The target was an RND transporter from Burkholderiales, or possibly one domain of it: MKKLLTALSATLLAAAAFAQAALPAVEGEVRKIDTDAKKITLEHGDIPNLEMTGMTMVFRVKDPELLSKVKPGDKVRFTADKVDGALTVLSIEPEPAS

The starting design was an 89-residue minibinder: GPIDFKEVVKEVEEMGEEEVFEKMLPHLPEFFKKFGMDNIPEEFKEKQYRMFFENHLQWLKENADTLKEEDPDEVQREFIKLLIKVLNQ

The site spanned target strands bearing R31, K32, K39, T41 and M55 to R60, together with the loop from E51 to G54. The binder's third helix supplied most of the starting contacts, flanked by two loops and the fourth helix. All structures and outcomes were computed rather than measured, with each effect drawn from a comparison of predicted complexes. Every trial swapped binder residues in the best design so far, termed the template.

Following E74→V, predicted binding was essentially unaltered. Neither side chain at this position in the fourth helix made steady contact with the target, which plausibly explained the indifference. The template was retained.

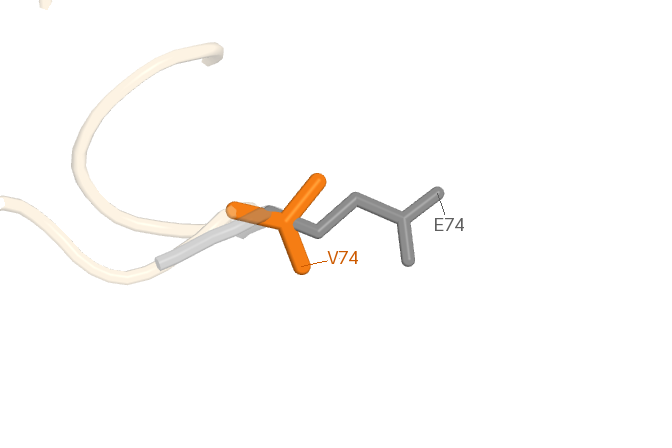
Close-up of E74→V, with the old side chain gray and the new one orange; target residues, blue in these views, were too distant to draw. These views use one predicted model apiece and draw its polar contacts as dashes; only those that persist from model to model count as bonds in the text.

The binder carrying E62→Q fell far short of the template in predicted binding. E62, in the third helix, had formed a salt bridge with target K39, and the variant could not be placed with confidence. Since glutamine preserves size while removing charge, the charge appeared essential.

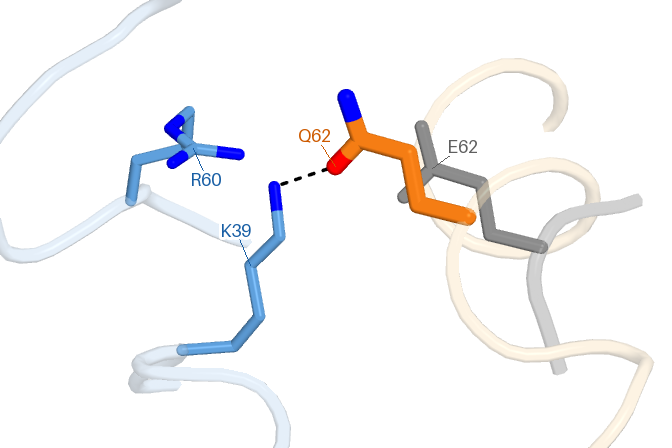
E62→Q beside target K39 and R60.

With K47→E, the modelled hold on the target loosened sharply, and no reliable pose emerged. K47, also in the third helix, had paired with target E51. The reversal presumably turned that attraction into repulsion between two carboxylates.

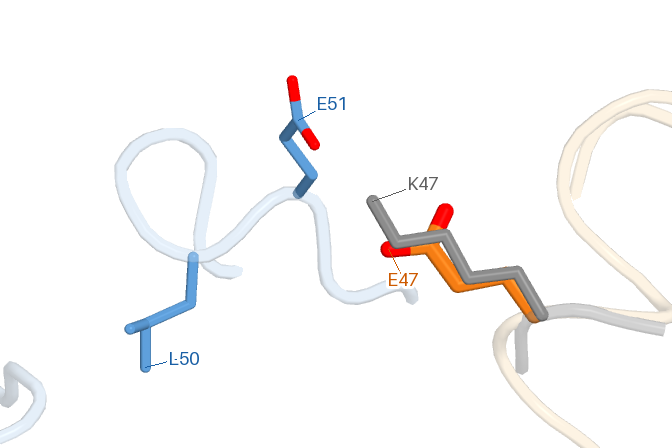
K47→E, laid onto the template's pose, beside target L50 and E51.

For D73→E, the computed call was far better. The aspartate, in the loop before the fourth helix, had only grazed target R31 and T41, whereas glutamate packed against R31, K32 and T41. One extra methylene apparently brought the acidic side chain within reach of this basic patch. The variant became the template.

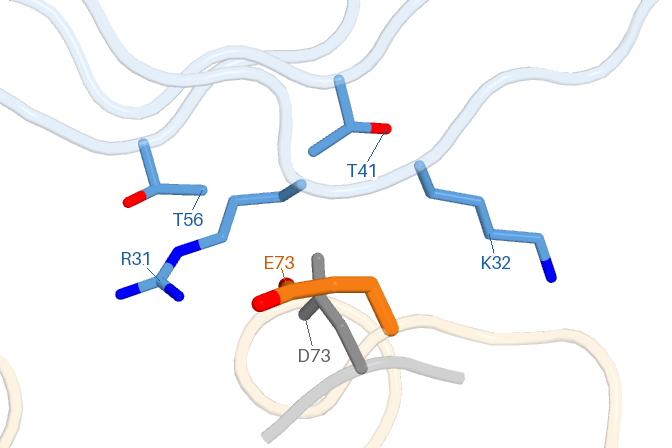
D73→E beside target R31, K32, T41 and T56.

As a result of E11→Q, M51→L and I80→V, much predicted affinity was lost. Leucine in the third helix still packed against target M52, as methionine had, and positions 11 and 80 had no steady target contact before or after. The contacts did not explain the loss.

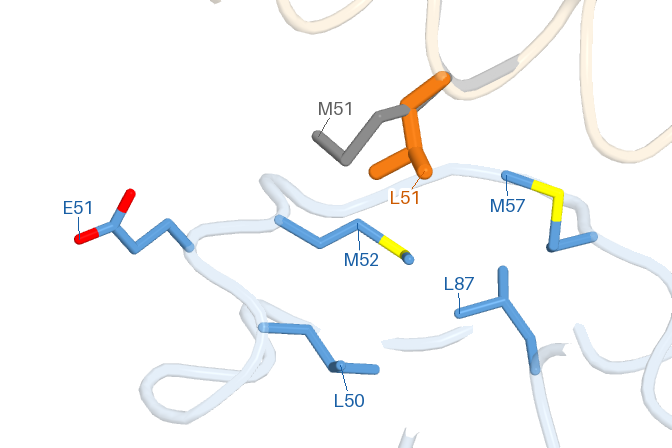
M51→L beside target E51, M52, M57 and L87.

Following M37→K, M51→Q and E62→R, predicted binding was greatly reduced, with no dependable pose. In the template, loop residue M37 lay against target M55 and T56, M51 against target M52, and E62 bridged target K39 and R60. Arginine facing two basic residues was a likely liability, although both packing positions had also become polar.

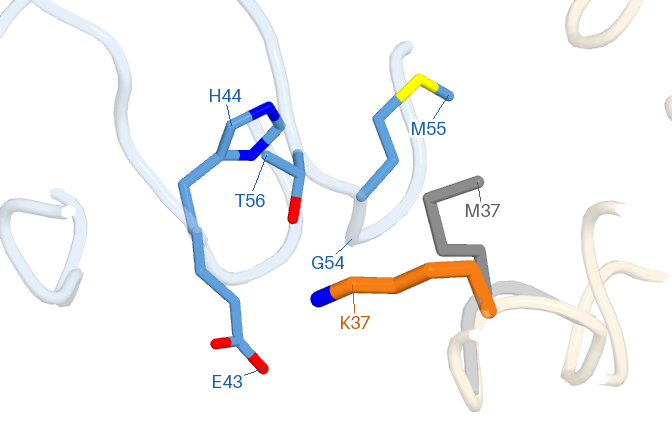
M37→K, laid onto the template's pose, near target G54, M55 and T56.

The design bearing I40→T, Q48→V and V75→R was predicted to underperform the template by a wide margin, and its placement was uncertain. Binder I40 had packed against target T53, and V75 against target T56. Q48, in the third helix, had hydrogen-bonded to target T53 and the backbone of E51 and T53. Valine cannot make those side-chain bonds, but the three effects could not be separated.

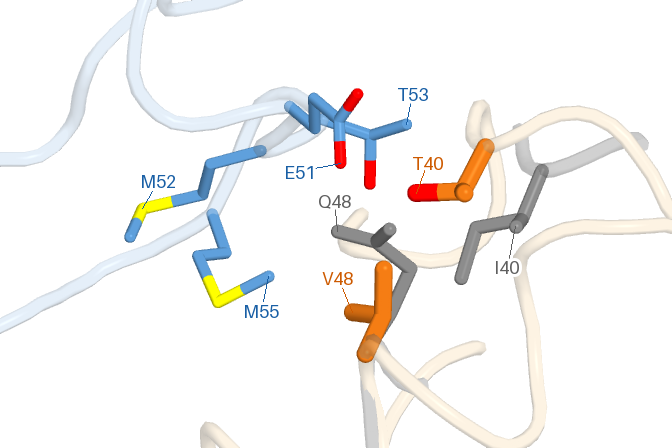
Q48→V and I40→T, laid onto the template's pose, beside target E51, M52, T53 and M55.

With G1→Q, M51→L and N63→D, the predicted hold tightened. N63, in the third helix, had merely brushed target D34, A37 and K39; aspartate packed against K39 and formed a salt bridge with it, despite the nearby like charge of D34. L51 made only glancing contacts, Q1 made no steady ones, and binder F32 gained packing against target M55. The salt bridge was a plausible, though unisolated, source of the gain. All three swaps entered the template.

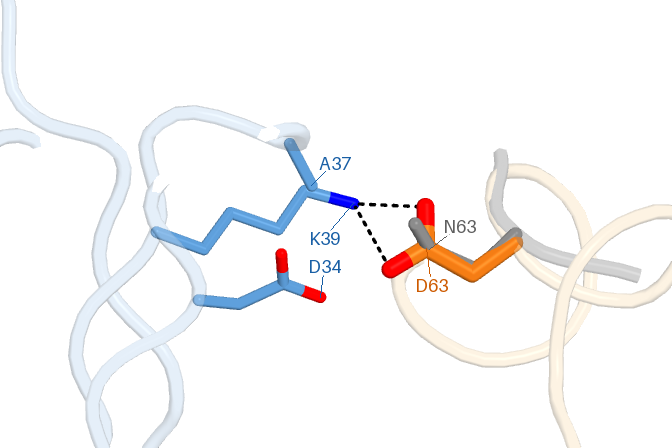
N63→D beside target D34, A37 and K39.

For M37→L, L51→M and Q58→D, the modelled verdict was far worse. L37 kept target M55 but lost T56, position 58 lost its faint contact with target R60, and binder I40 no longer packed against target T53. Although M51 regained target M52 and binder Q48 gained target M55, looser packing by the binder's loop may have outweighed both.

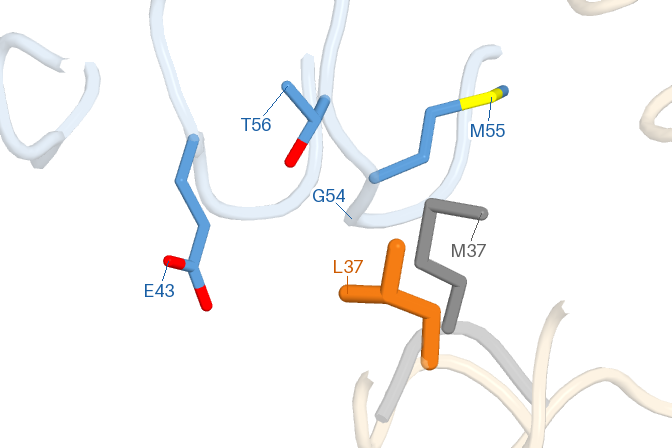
M37→L beside target G54, M55 and T56.

As a result of K47→A, E73→R and V75→A, predicted affinity fell steeply and no confident placement remained. Alanine could not maintain K47's salt bridge with target E51 and offered less than valine to pack against target T56. E73, which in this template bridged target R31, became a like charge. Any of these could have contributed.

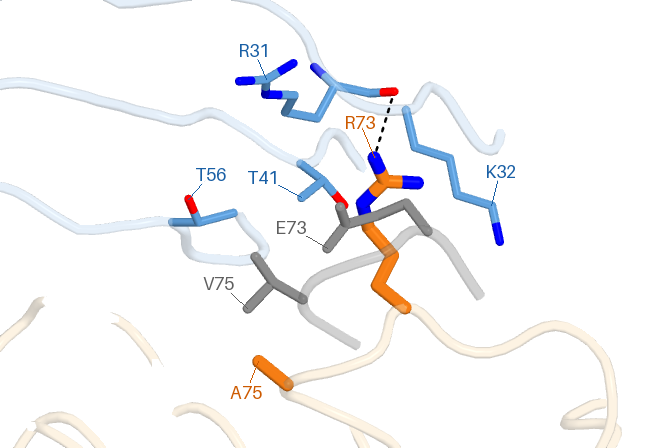
E73→R and V75→A beside target R31, K32, T41 and T56.

Following F44→E, P72→L and E74→V, predicted binding was enhanced. E44, in the third helix, newly grazed target T53, and L72 brushed target K32 as proline had. V74 gave up a salt bridge that E74 had by then formed with target R31. Elsewhere, binder Q48 gained packing against target M52 and M55, and binder N55 against target L87, while binder F32 lost target M55. The benefit may therefore have been indirect, through the seating of the third helix. All three swaps were carried forward.

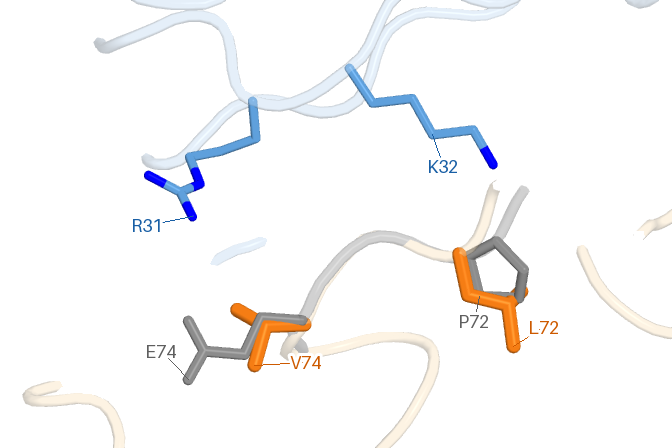
E74→V and P72→L beside target R31 and K32.

The variant with Q48→F, D63→F and Q76→E lagged far behind the template in predicted binding and had no trustworthy pose. The phenylalanines could supply neither Q48's hydrogen bonds to the target loop nor D63's salt bridge with target K39. Q76, in the fourth helix, had hydrogen-bonded to target K32 and T41, and glutamate lacks its amide donor. Several polar anchors were thus disturbed together.

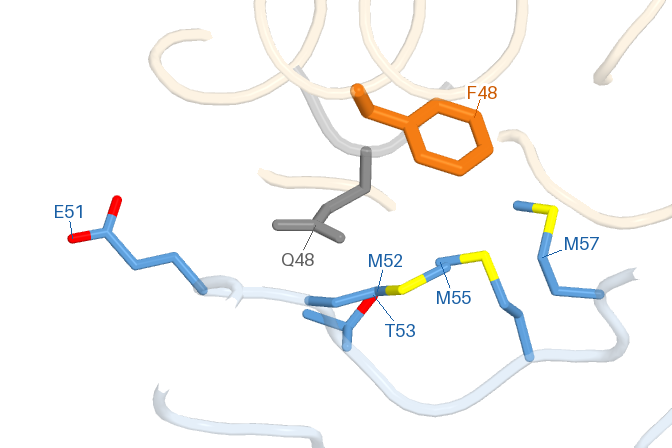
Q48→F beside target E51, M52, T53, M55 and M57.

With F52→N, E62→D and Q76→E, the computed hold loosened greatly and the pose shifted. F52, in the third helix, had covered target M55 and M57, but asparagine reached only M55. The shorter D62 bridged target R60 but not K39, and E76 exchanged its hydrogen bonds for packing against target V58. Preserving the charge at position 62 did not rescue this combination.

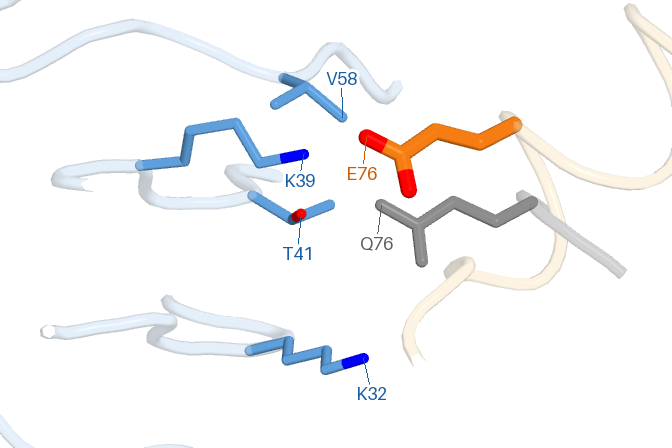
Q76→E beside target K32, K39, T41 and V58.

For L51→P, F52→Y and E73→R, the predicted call was far worse, with the binder's position unresolved. Proline probably distorted the third helix, tyrosine added a hydroxyl where F52 had met two target methionines, and arginine replaced the acid paired with target R31. No single cause was established.

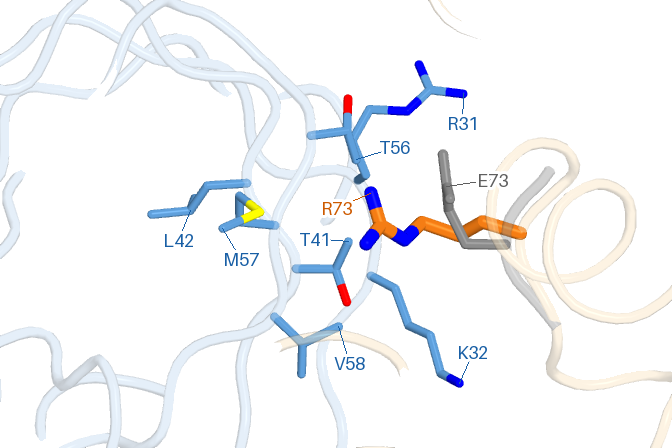
E73→R, laid onto the template's pose, near target R31, K32 and T41.

As a result of L51→M, H56→Y and D63→N, predicted affinity was lost. H56, in the third helix, had packed against target M57 alone; tyrosine added target T56 and V58 and a hydrogen bond to the T56 backbone, while M51 packed against target M52. However, N63 lacked the salt bridge with target K39, and binder Q76 lost its hydrogen bond to target K32. These polar losses seemingly outweighed the added packing.

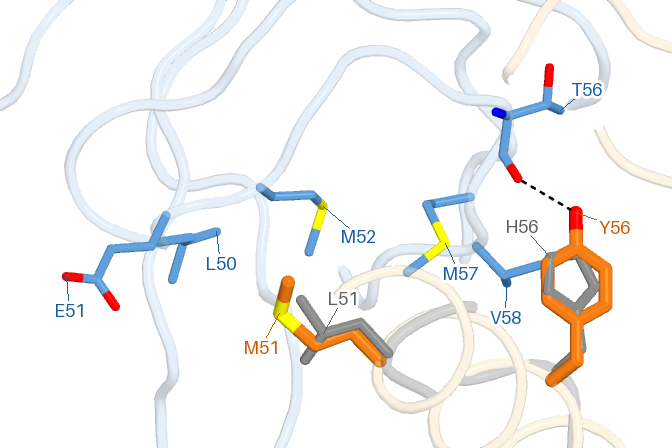
H56→Y and L51→M beside target M52, T56, M57 and V58.

Following L51→M, H56→Y and V74→E, predicted binding was about the same, and the template stood. M51 and Y56 repeated their contacts from the preceding trial, while position 74 lost its faint contact with target R31. Since exchanging glutamate and valine there had earlier mattered little, the comparison suggested, without proving, that D63→N had caused the preceding loss.

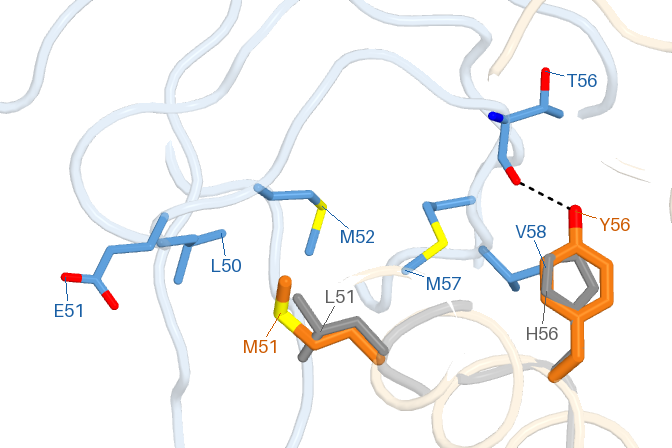
H56→Y and L51→M near target E51, M52, T56, M57 and V58.

The binder carrying V75→Y roughly matched the template in predicted binding. Tyrosine kept the packing against target T56 and added T41, but binder E73 lost its own contact with target T41. One contact was apparently traded for another, and valine was retained.

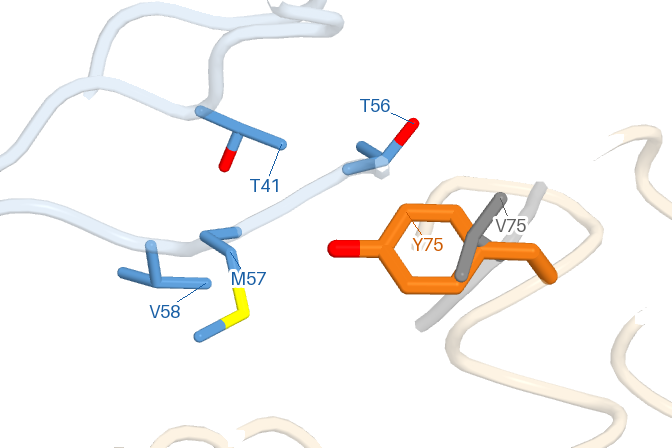
V75→Y beside target T41, T56, M57 and V58.

With M37→I, E44→F and F52→A, the modelled hold weakened markedly. I37 lost target T56, F44 no longer grazed target T53, and A52 lost target M57 and scarcely reached M55. Binder I40 also stopped packing against target T53, and binder Q48 lost a hydrogen bond to it and its packing against target M55. Despite new contacts from binder F32 and K47, the cover over the target's methionines had thinned, a likely cause of the decline.

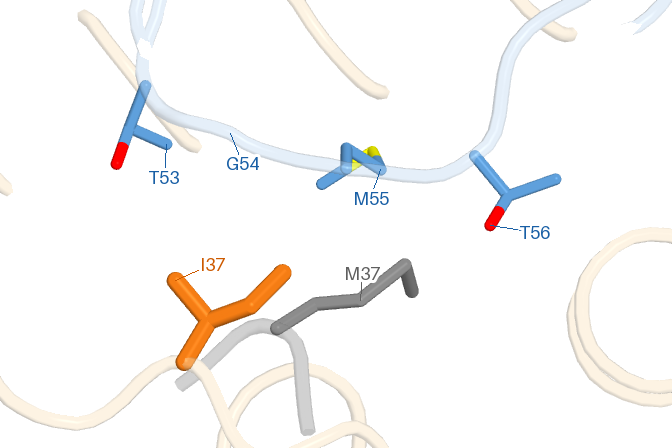
M37→I beside target T53, G54, M55 and T56.

For M37→F, the computed call was no appreciable difference. Phenylalanine reached both target M55 and T56, as methionine had and leucine and isoleucine had not, although binder F52 lost target M57. Reach seemed to matter more here than the exact side chain. The template was unchanged.

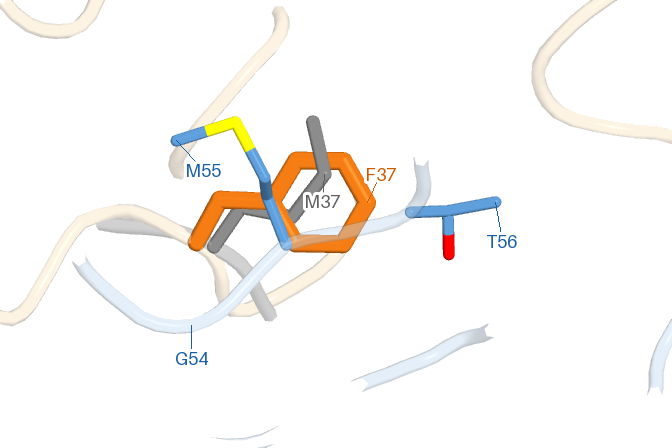
M37→F beside target G54, M55 and T56.

The best design carried G1→Q, F44→E, M51→L, N63→D, P72→L, D73→E and E74→V, and was predicted to bind far better than the start: QPIDFKEVVKEVEEMGEEEVFEKMLPHLPEFFKKFGMDNIPEEEKEKQYRLFFENHLQWLKEDADTLKEEDLEVVQREFIKLLIKVLNQ

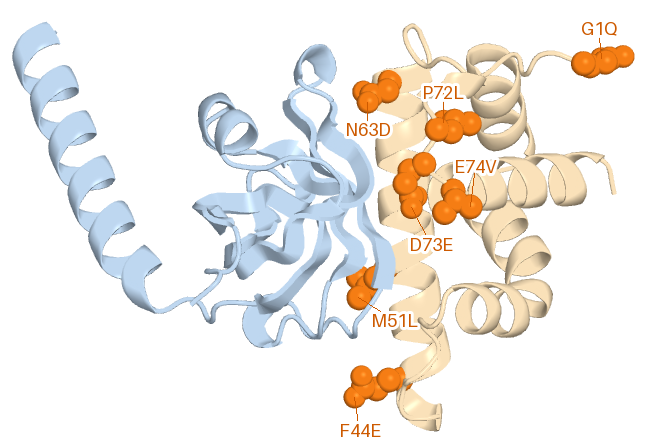
The whole final complex, with the target pale blue, the binder pale orange and side chains differing from the start as orange spheres.

Overall, the predictions favored complementary charges around a packed, largely nonpolar center. Single swaps gave the firmest evidence: glutamate at binder position 62, facing target K39 and R60; glutamate rather than aspartate at 73, reaching target R31, K32 and T41; and lysine rather than glutamate at 47, opposite target E51. Combined swaps further supported aspartate at 63 beside target K39, hydrogen-bonding glutamines at 48 and 76, and phenylalanine at 52 over target M55 and M57. Binder position 37 suited methionine or phenylalanine, spanning target M55 and T56, and 75 accepted valine or tyrosine. Binder I40, N55, H56, W59 and D71 completed the modelled interface. The predictions disfavored neutralizing or reversing the paired charges, replacing the bonding glutamines and shrinking the side chains over the target's methionines, while extra aromatic bulk brought no evident gain.